The target is a putative flavoprotein from Micromonosporaceae.

Target sequence: MTLYLIVCATGPAPGAGELVTLSQRAGWDVQVVATPLALDFLDLAAIEEQTGRPVRSRYRLPSEPKPPRPEAIIVAPASYNTINKFALGIADTYPLGLLAEAPGLGIPVVILPSVNPSLAGRVPYQASVARLRAEGVELLDPPPAGAFPWHTALEALSRRLP

Starting sequence of the 86-residue minibinder: GPARYSNAELDASIAIYVEAQAKRERGEDPRPELTPKQRVVYDFLERELAEAEGPIPFKNKEAMAKVARRILERGAREGVLEIEDQ

This is the structural model for those sequences.
């Protein structure tokens, strides 16, 4: 079963390998997908070594193998920008394109935000959260300061699977 | 053309940025004193990291410095600055 881990450009992103490890231990075949800026946050070689696949950030070239289809998606860490764009139906990057199609394809989506309290308190963000939750997206509350709770995303995903 | 940096000049500029972020996290005035060349790096990192949405702090200064270096290396590929002797 293939899990897509979408990584946004926030402070926790360098630690995304922890969630890859947790997901692999749970039996997932993991494809990491990075937003354009998140490519700079990741040790791409280390992630590729860990998953057996290069990190993706764009649609494949015709010469490249087709990636496996996602059976589930975790967005972790998820940025304010990515959450708002997803809620508005903006699909102008590969990660957003995956997200835009996921609800219509019945692919479960879990979002673990990395959004500080001043941004989380903004009306546009709260409206985005409500809209996404109404579409069946499992959007977790932003975690408190401290160690980023990668495991909560995987636990939330497990509760949504048969 | 764009400003050219040795690796030592980039490391020094990154250290200034990392310390400014640490000051901001402590609630201190983060504004560093910058030469014109250091200003180019500082402003580019601020602009590029603005979309990180006021980060949850990086695990440590070393992690932040690695990300800053990668951003600057991408900036060099885009012609924003030049890096000597890669």

All structures and binding effects described here, however plausible, are computed predictions rather than measurements.

Trial 1 makes the swap Glu53Asn in helix 2 of the binder, and computed binding is essentially unchanged. Glu53 lies against target Ser79, Tyr80, Asn81 and Leu119 and forms a hydrogen bond with the backbone of Tyr80. The shorter, neutral asparagine makes no consistent contact with the target. Since this costs so little, the glutamate's contacts probably contribute little in this setting. The starting design remains the reference, meaning the best design so far, on which each new trial is built.

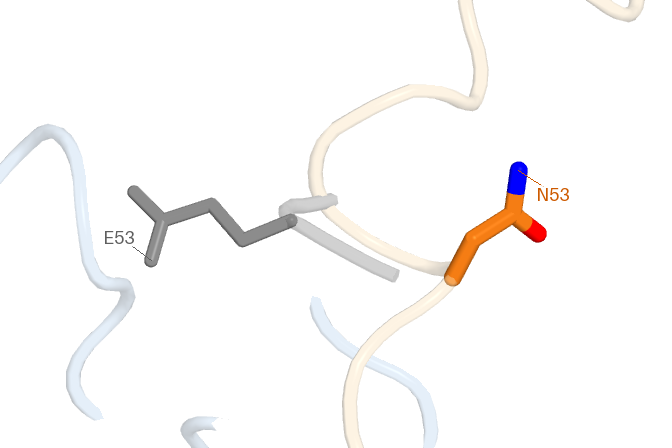
Glu53Asn, with the old binder laid onto the new pose, the old side chain gray and the new one orange; target residues, blue in the close-ups, are here too distant to be drawn. Only one of the repeated predictions is pictured each time, with dashes for its possible hydrogen bonds; a bond that most other predictions lack is treated as absent in the text.

Trial 2, Phe58Ile/Ile71Arg, is predicted to impair binding severely. In the reference, the binder's loop residue Phe58 has no steady partner, while Ile71 in helix 3 rests against target Asp40. The variant cannot be placed on the target reliably, so its contacts are unknown. An arginine beside an aspartate may look attractive, but binder Arg70 and Arg74 already engage Asp40, and another long, positive side chain could crowd them. The loop swap may also be responsible.

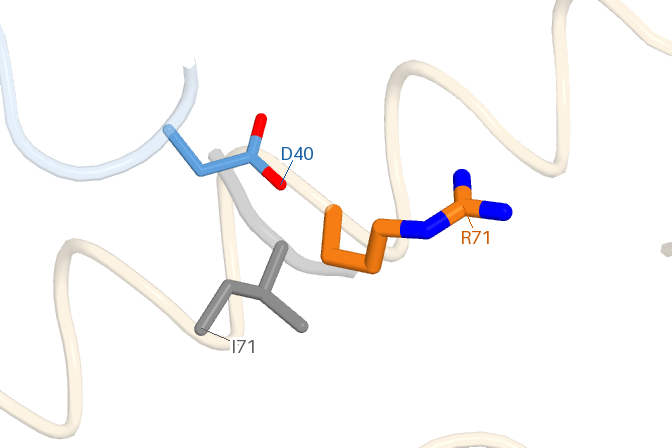
Ile71Arg, shown with target Asp40.

In trial 3, Arg70Tyr/Ile71Phe, the modelled interface deteriorates sharply. Both original residues sit in helix 3 and touch target Asp40, and Arg70 also donates a hydrogen bond to its backbone. With aromatic rings at these positions, no dependable arrangement of the complex emerges. Loss of the arginine's hydrogen bond and the bulk of neighbouring rings are both plausible causes.

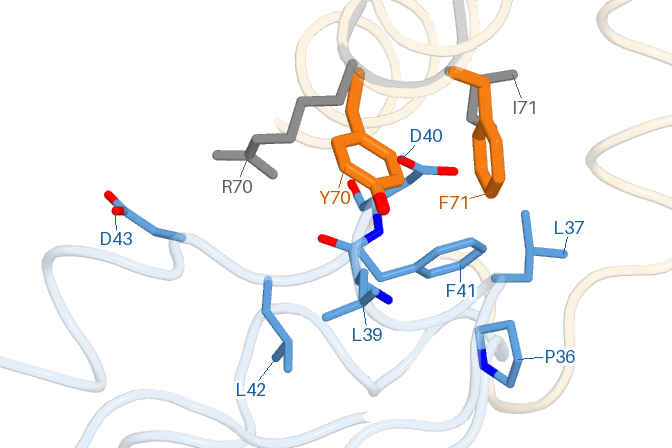
Arg70Tyr/Ile71Phe laid onto the earlier design's pose, with target Pro36, Leu37 and Leu39 through Asp43.

Trial 4 introduces Glu51Gln/Arg74Glu, which is far inferior by the score. Glu51 in helix 2 only grazes target Leu37 and Asn81, whereas Arg74 in helix 3 forms a salt bridge with target Asp40. The variant's position on the target is uncertain. The charge reversal is the likelier cause, since it would turn attraction to Asp40 into repulsion, although neither swap is tested alone.

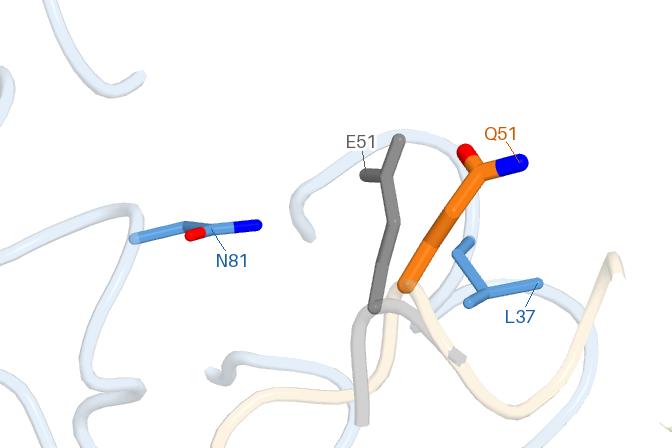
Glu51Gln laid onto the earlier design's pose, with target Leu37 and Asn81.

Trial 5 alters two loop positions with Ser6Thr/Pro55Trp, and computed binding goes up. Neither serine nor threonine at binder position 6 holds a contact with the target. Pro55 brushes target Gly11, and the tryptophan replacing it brushes target Asn116 instead. Elsewhere, binder Arg70 gains a contact with target Asp43. Removing proline's backbone constraint may let the loop settle differently, but these modest changes do not clearly explain the gain. Both swaps are carried into the new reference.

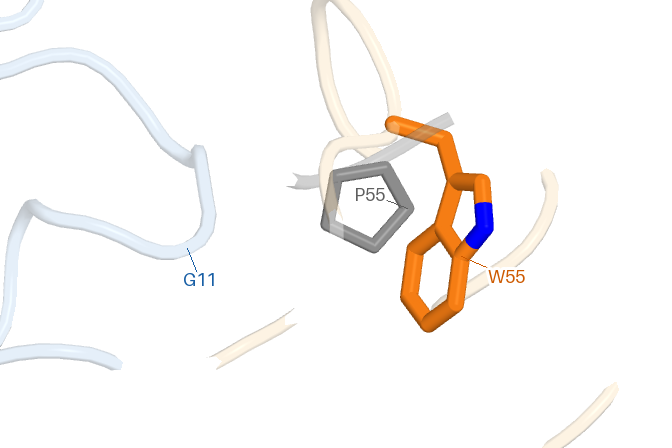
Pro55Trp, shown with target Gly11.

Trial 6, the single swap Ala63Thr in helix 3, is predicted to improve binding. Alanine makes no lasting contact here, but threonine reaches Pro14 in a target loop. Its larger, branched side chain carries a methyl group suited to the nonpolar proline ring, and it probably fills a small gap at the interface. Because the swap comes alone, the gain can be assigned to it. This variant becomes the reference.

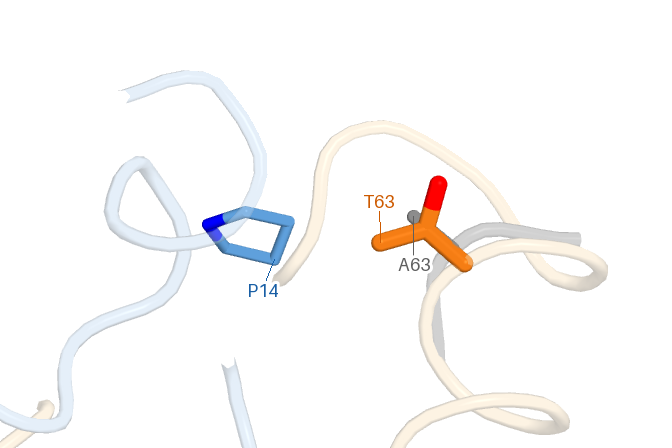
Ala63Thr, shown with target Pro14.

With Glu48Asp/Glu53Ser in trial 7, the design is predicted to bind more weakly. Both positions lie in helix 2. Glu48 makes only glancing contact with target Leu37, while Asp48 puts its negative charge near that of target Asp40. In the current reference, Glu53 lies against target Ser79 and Asn81, hydrogen-bonds to Ser79 and Thr82, and shares a backbone hydrogen bond with target Ala9. Serine keeps none of this. Either swap could be costly, though the tolerance of Asn53 in trial 1 points tentatively to the charge repulsion. Neither is kept.

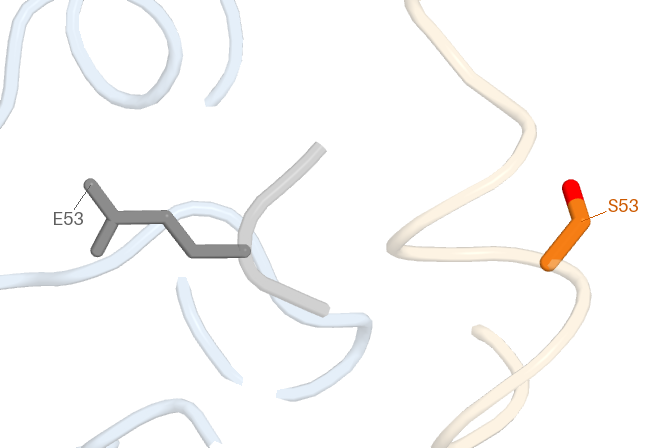
Glu53Ser, with the old binder laid onto the new pose and no target residue near enough to be drawn.

Trial 8 combines Glu51Val/Phe58Met, and computed binding goes down. Valine in helix 2 makes fuller contact with target Leu37 than the glutamate does. Binder Phe58 by now nestles against target Gly11, Pro14 and Phe41, and methionine touches the same residues. Binder Arg70, however, loses a hydrogen bond to the backbone of target Phe41. A flexible methionine may fit this patch less well than a flat ring, or valine, a poorer helix former, may shift the binder. An added nonpolar contact is thus no guarantee of a gain, and the reference stands.

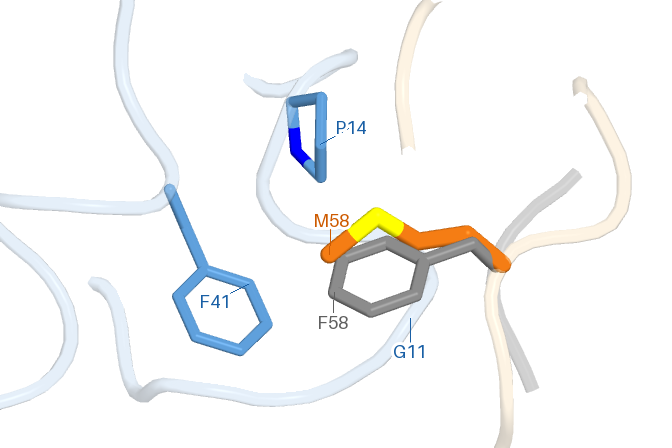
Phe58Met, shown with target Gly11, Pro14 and Phe41.

In trial 9, Val67His in helix 3 is predicted to impair binding greatly. Valine presses against target Phe41, a natural pairing of a compact hydrocarbon with an aromatic residue. With histidine, the binder finds no well-defined position on the target. The likely reason is that this ring is too large and too polar for the space beside Phe41.

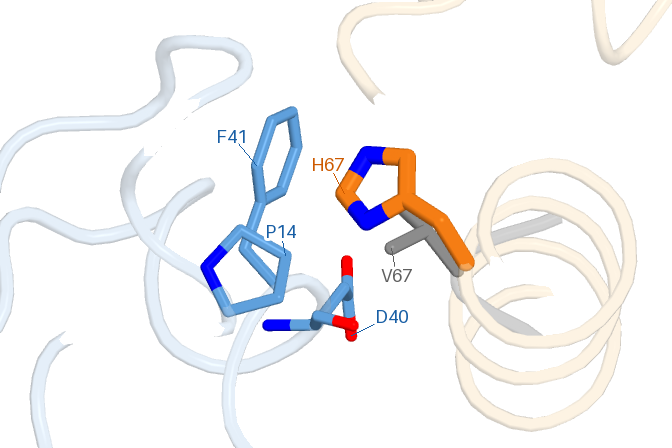
Val67His laid onto the earlier design's pose, with target Pro14, Asp40 and Phe41.

Trial 10 makes the swaps Glu53Asp/Ala68Val, and the modelled interface improves. Binder residue 53 gives up its contacts with target Ala9, Ser79, Asn81 and Thr82, and its backbone now hydrogen-bonds to target Asn116. Position 68 in helix 3 has no steady target contact before or after. Meanwhile, binder Glu51 gains a hydrogen bond to target Asn81, and binder Trp55 comes to rest on target Thr10. The shorter acid may allow helix 2 and the following loop to seat more favourably, although an indirect effect of Val68 cannot be excluded. Both swaps enter the reference.

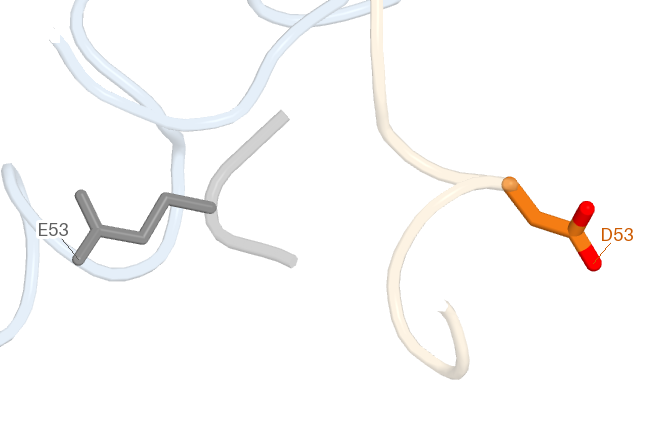
Glu53Asp, with the old binder laid onto the new pose and no target residue within drawing range.

Trial 11 tests Arg70Tyr alone, and computed binding goes down steeply. In the reference, Arg70 lies against target Asp40 and hydrogen-bonds to the backbones of Asp40 and Phe41. The tyrosine variant yields no trustworthy placement. Arginine's flexible reach and multiple donors suit backbone carbonyl groups, and a rigid ring with one hydroxyl probably cannot substitute. This swap may therefore have been enough to cause the loss in trial 3, which leaves the effect of Ile71Phe unresolved.

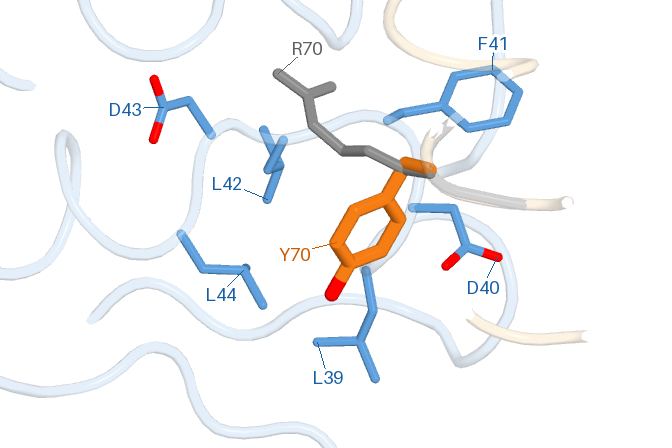
Arg70Tyr laid onto the earlier design's pose, with target Leu39 through Leu44.

The variant in trial 12, Arg70Ile/Arg74His, is predicted to bind much more weakly. Both arginines touch target Asp40, with Arg70 supplying hydrogen bonds to the target backbone and Arg74 the salt bridge. Once they are replaced, the complex is too uncertain for contacts to be assigned. An isoleucine side chain cannot form hydrogen bonds, and histidine is shorter than arginine and mostly uncharged at neutral pH, so presumably neither fills the vacated role.

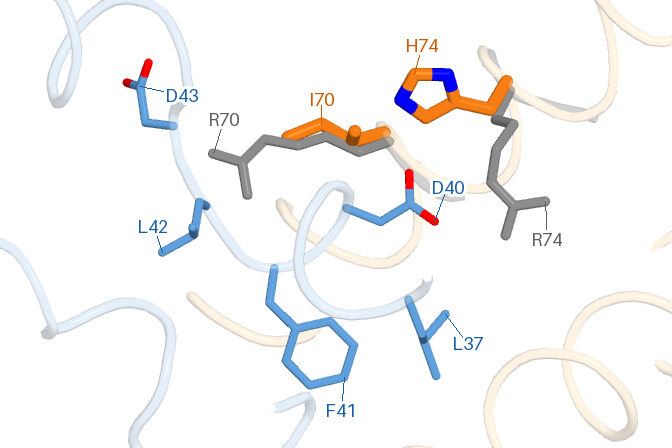
Arg70Ile/Arg74His laid onto the earlier design's pose, with target Leu37 and Asp40 through Asp43.

Trial 13, Leu49Ile/Trp55Tyr, is markedly inferior by the score. Leu49 in helix 2 leans on target Phe41, a contact that isoleucine fails to keep. Binder Trp55 by this stage covers target Ala9, Thr10, Leu37 and Phe41 and hydrogen-bonds to the backbone of Ala9, whereas tyrosine merely skims target Asn116. The changes spread: binder Glu51 loses its hydrogen bond to target Asn81, and binder Ile56 leaves target Pro12. New hydrogen bonds from binder Asp53 to Asn81 evidently do not compensate. These seemingly conservative swaps both withdraw contact from Phe41, which may explain the large loss, but their separate shares are unknown.

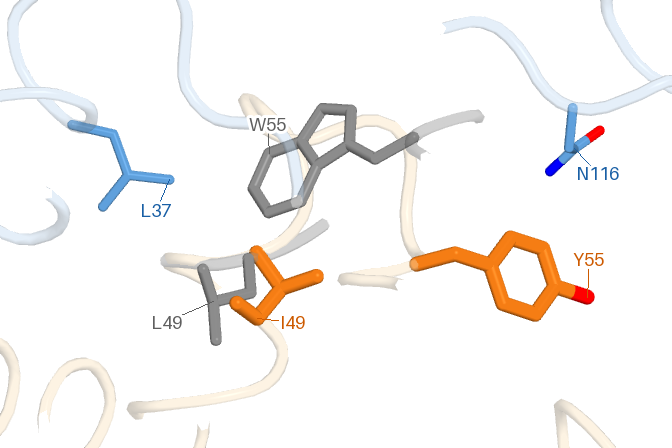
Leu49Ile/Trp55Tyr, with the old binder laid onto the new pose and target Leu37 and Asn116 drawn.

In trial 14, Ile71Ala/Arg74Glu, the modelled interface deteriorates drastically. Ile71 and Arg74 both bear on target Asp40 in the reference, the arginine through a salt bridge as well, and the variant cannot be positioned with any certainty. Alanine offers less surface, and glutamate would confront Asp40 with a like charge. Arg74Glu also accompanies the large loss in trial 4, which supports a need for positive charge here without isolating it.

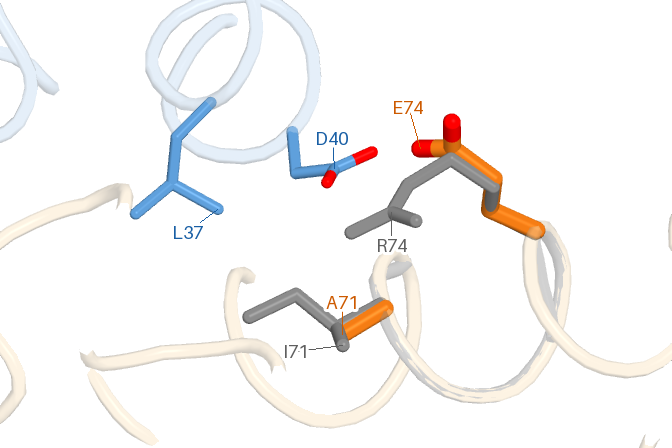
Ile71Ala/Arg74Glu laid onto the earlier design's pose, with target Leu37 and Asp40.

Trial 15 makes the loop swap Trp55Thr, and computed binding stays about level. Threonine retains the contact with target Thr10 but loses those with Ala9, Leu37 and Phe41, along with the hydrogen bond. The contacts do not explain why this costs so little. The large ring is apparently dispensable, so the loss in trial 13 more likely reflects Leu49Ile, a misfit particular to tyrosine, or their combination. The reference keeps Trp55.

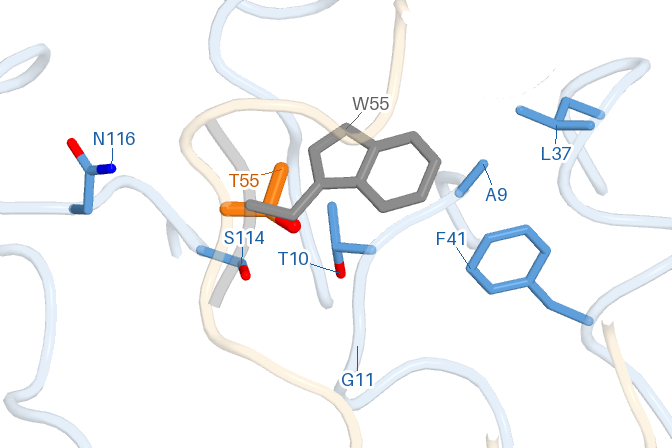
Trp55Thr, shown with target Ala9, Thr10, Gly11, Leu37, Phe41, Ser114 and Asn116.

The best design overall is the one from trial 10, which carries Ser6Thr/Glu53Asp/Pro55Trp/Ala63Thr/Ala68Val. It is far superior to the starting design by the score, and its interface is predicted with confidence.

Final sequence: GPARYTNAELDASIAIYVEAQAKRERGEDPRPELTPKQRVVYDFLERELAEADGWIPFKNKETMAKVVRRILERGAREGVLEIEDQ

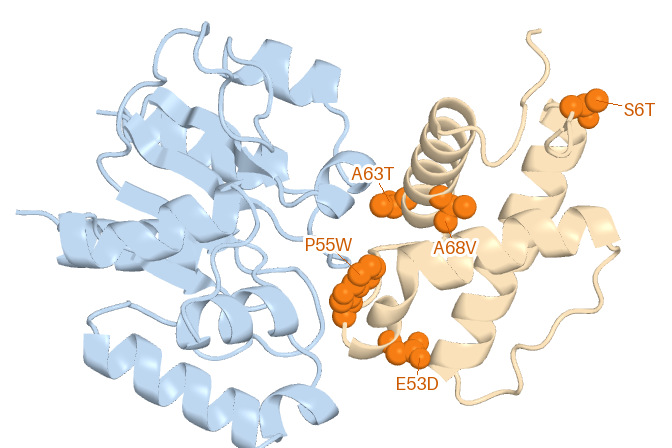
The whole final complex, with the target pale blue, the binder pale orange and the side chains that differ from the start as orange spheres.

The predictions favour a binder organised around target Asp40 and Phe41. At Asp40 they favour arginine at binder position 70 to bond with the target backbone, arginine at 74 for the salt bridge, and isoleucine alongside at 71, although only position 70 is tested alone. Around Phe41 they favour well-fitted nonpolar side chains, namely binder Leu49, Phe58 and Val67. Threonine at binder position 63 extends this surface onto target Pro14 and is the only gain traced to a single swap.

In the preferred arrangement, the backbones of binder Asp53 and Gly54 bond to target Asn116, and binder Glu51 bonds to target Asn81. Binder Ile56 pairs its backbone with that of target Gly11 while contacting target Pro12, Ser114 and Val115. Side chains at binder positions 53 and 55 allow some latitude, with threonine serving about as well as tryptophan at 55. The changes to avoid, by these predictions, are placing negative charge near target Asp40, replacing either arginine that engages it, putting a bulky polar residue at binder position 67, and disturbing the fit of binder Leu49 and Phe58 against target Phe41.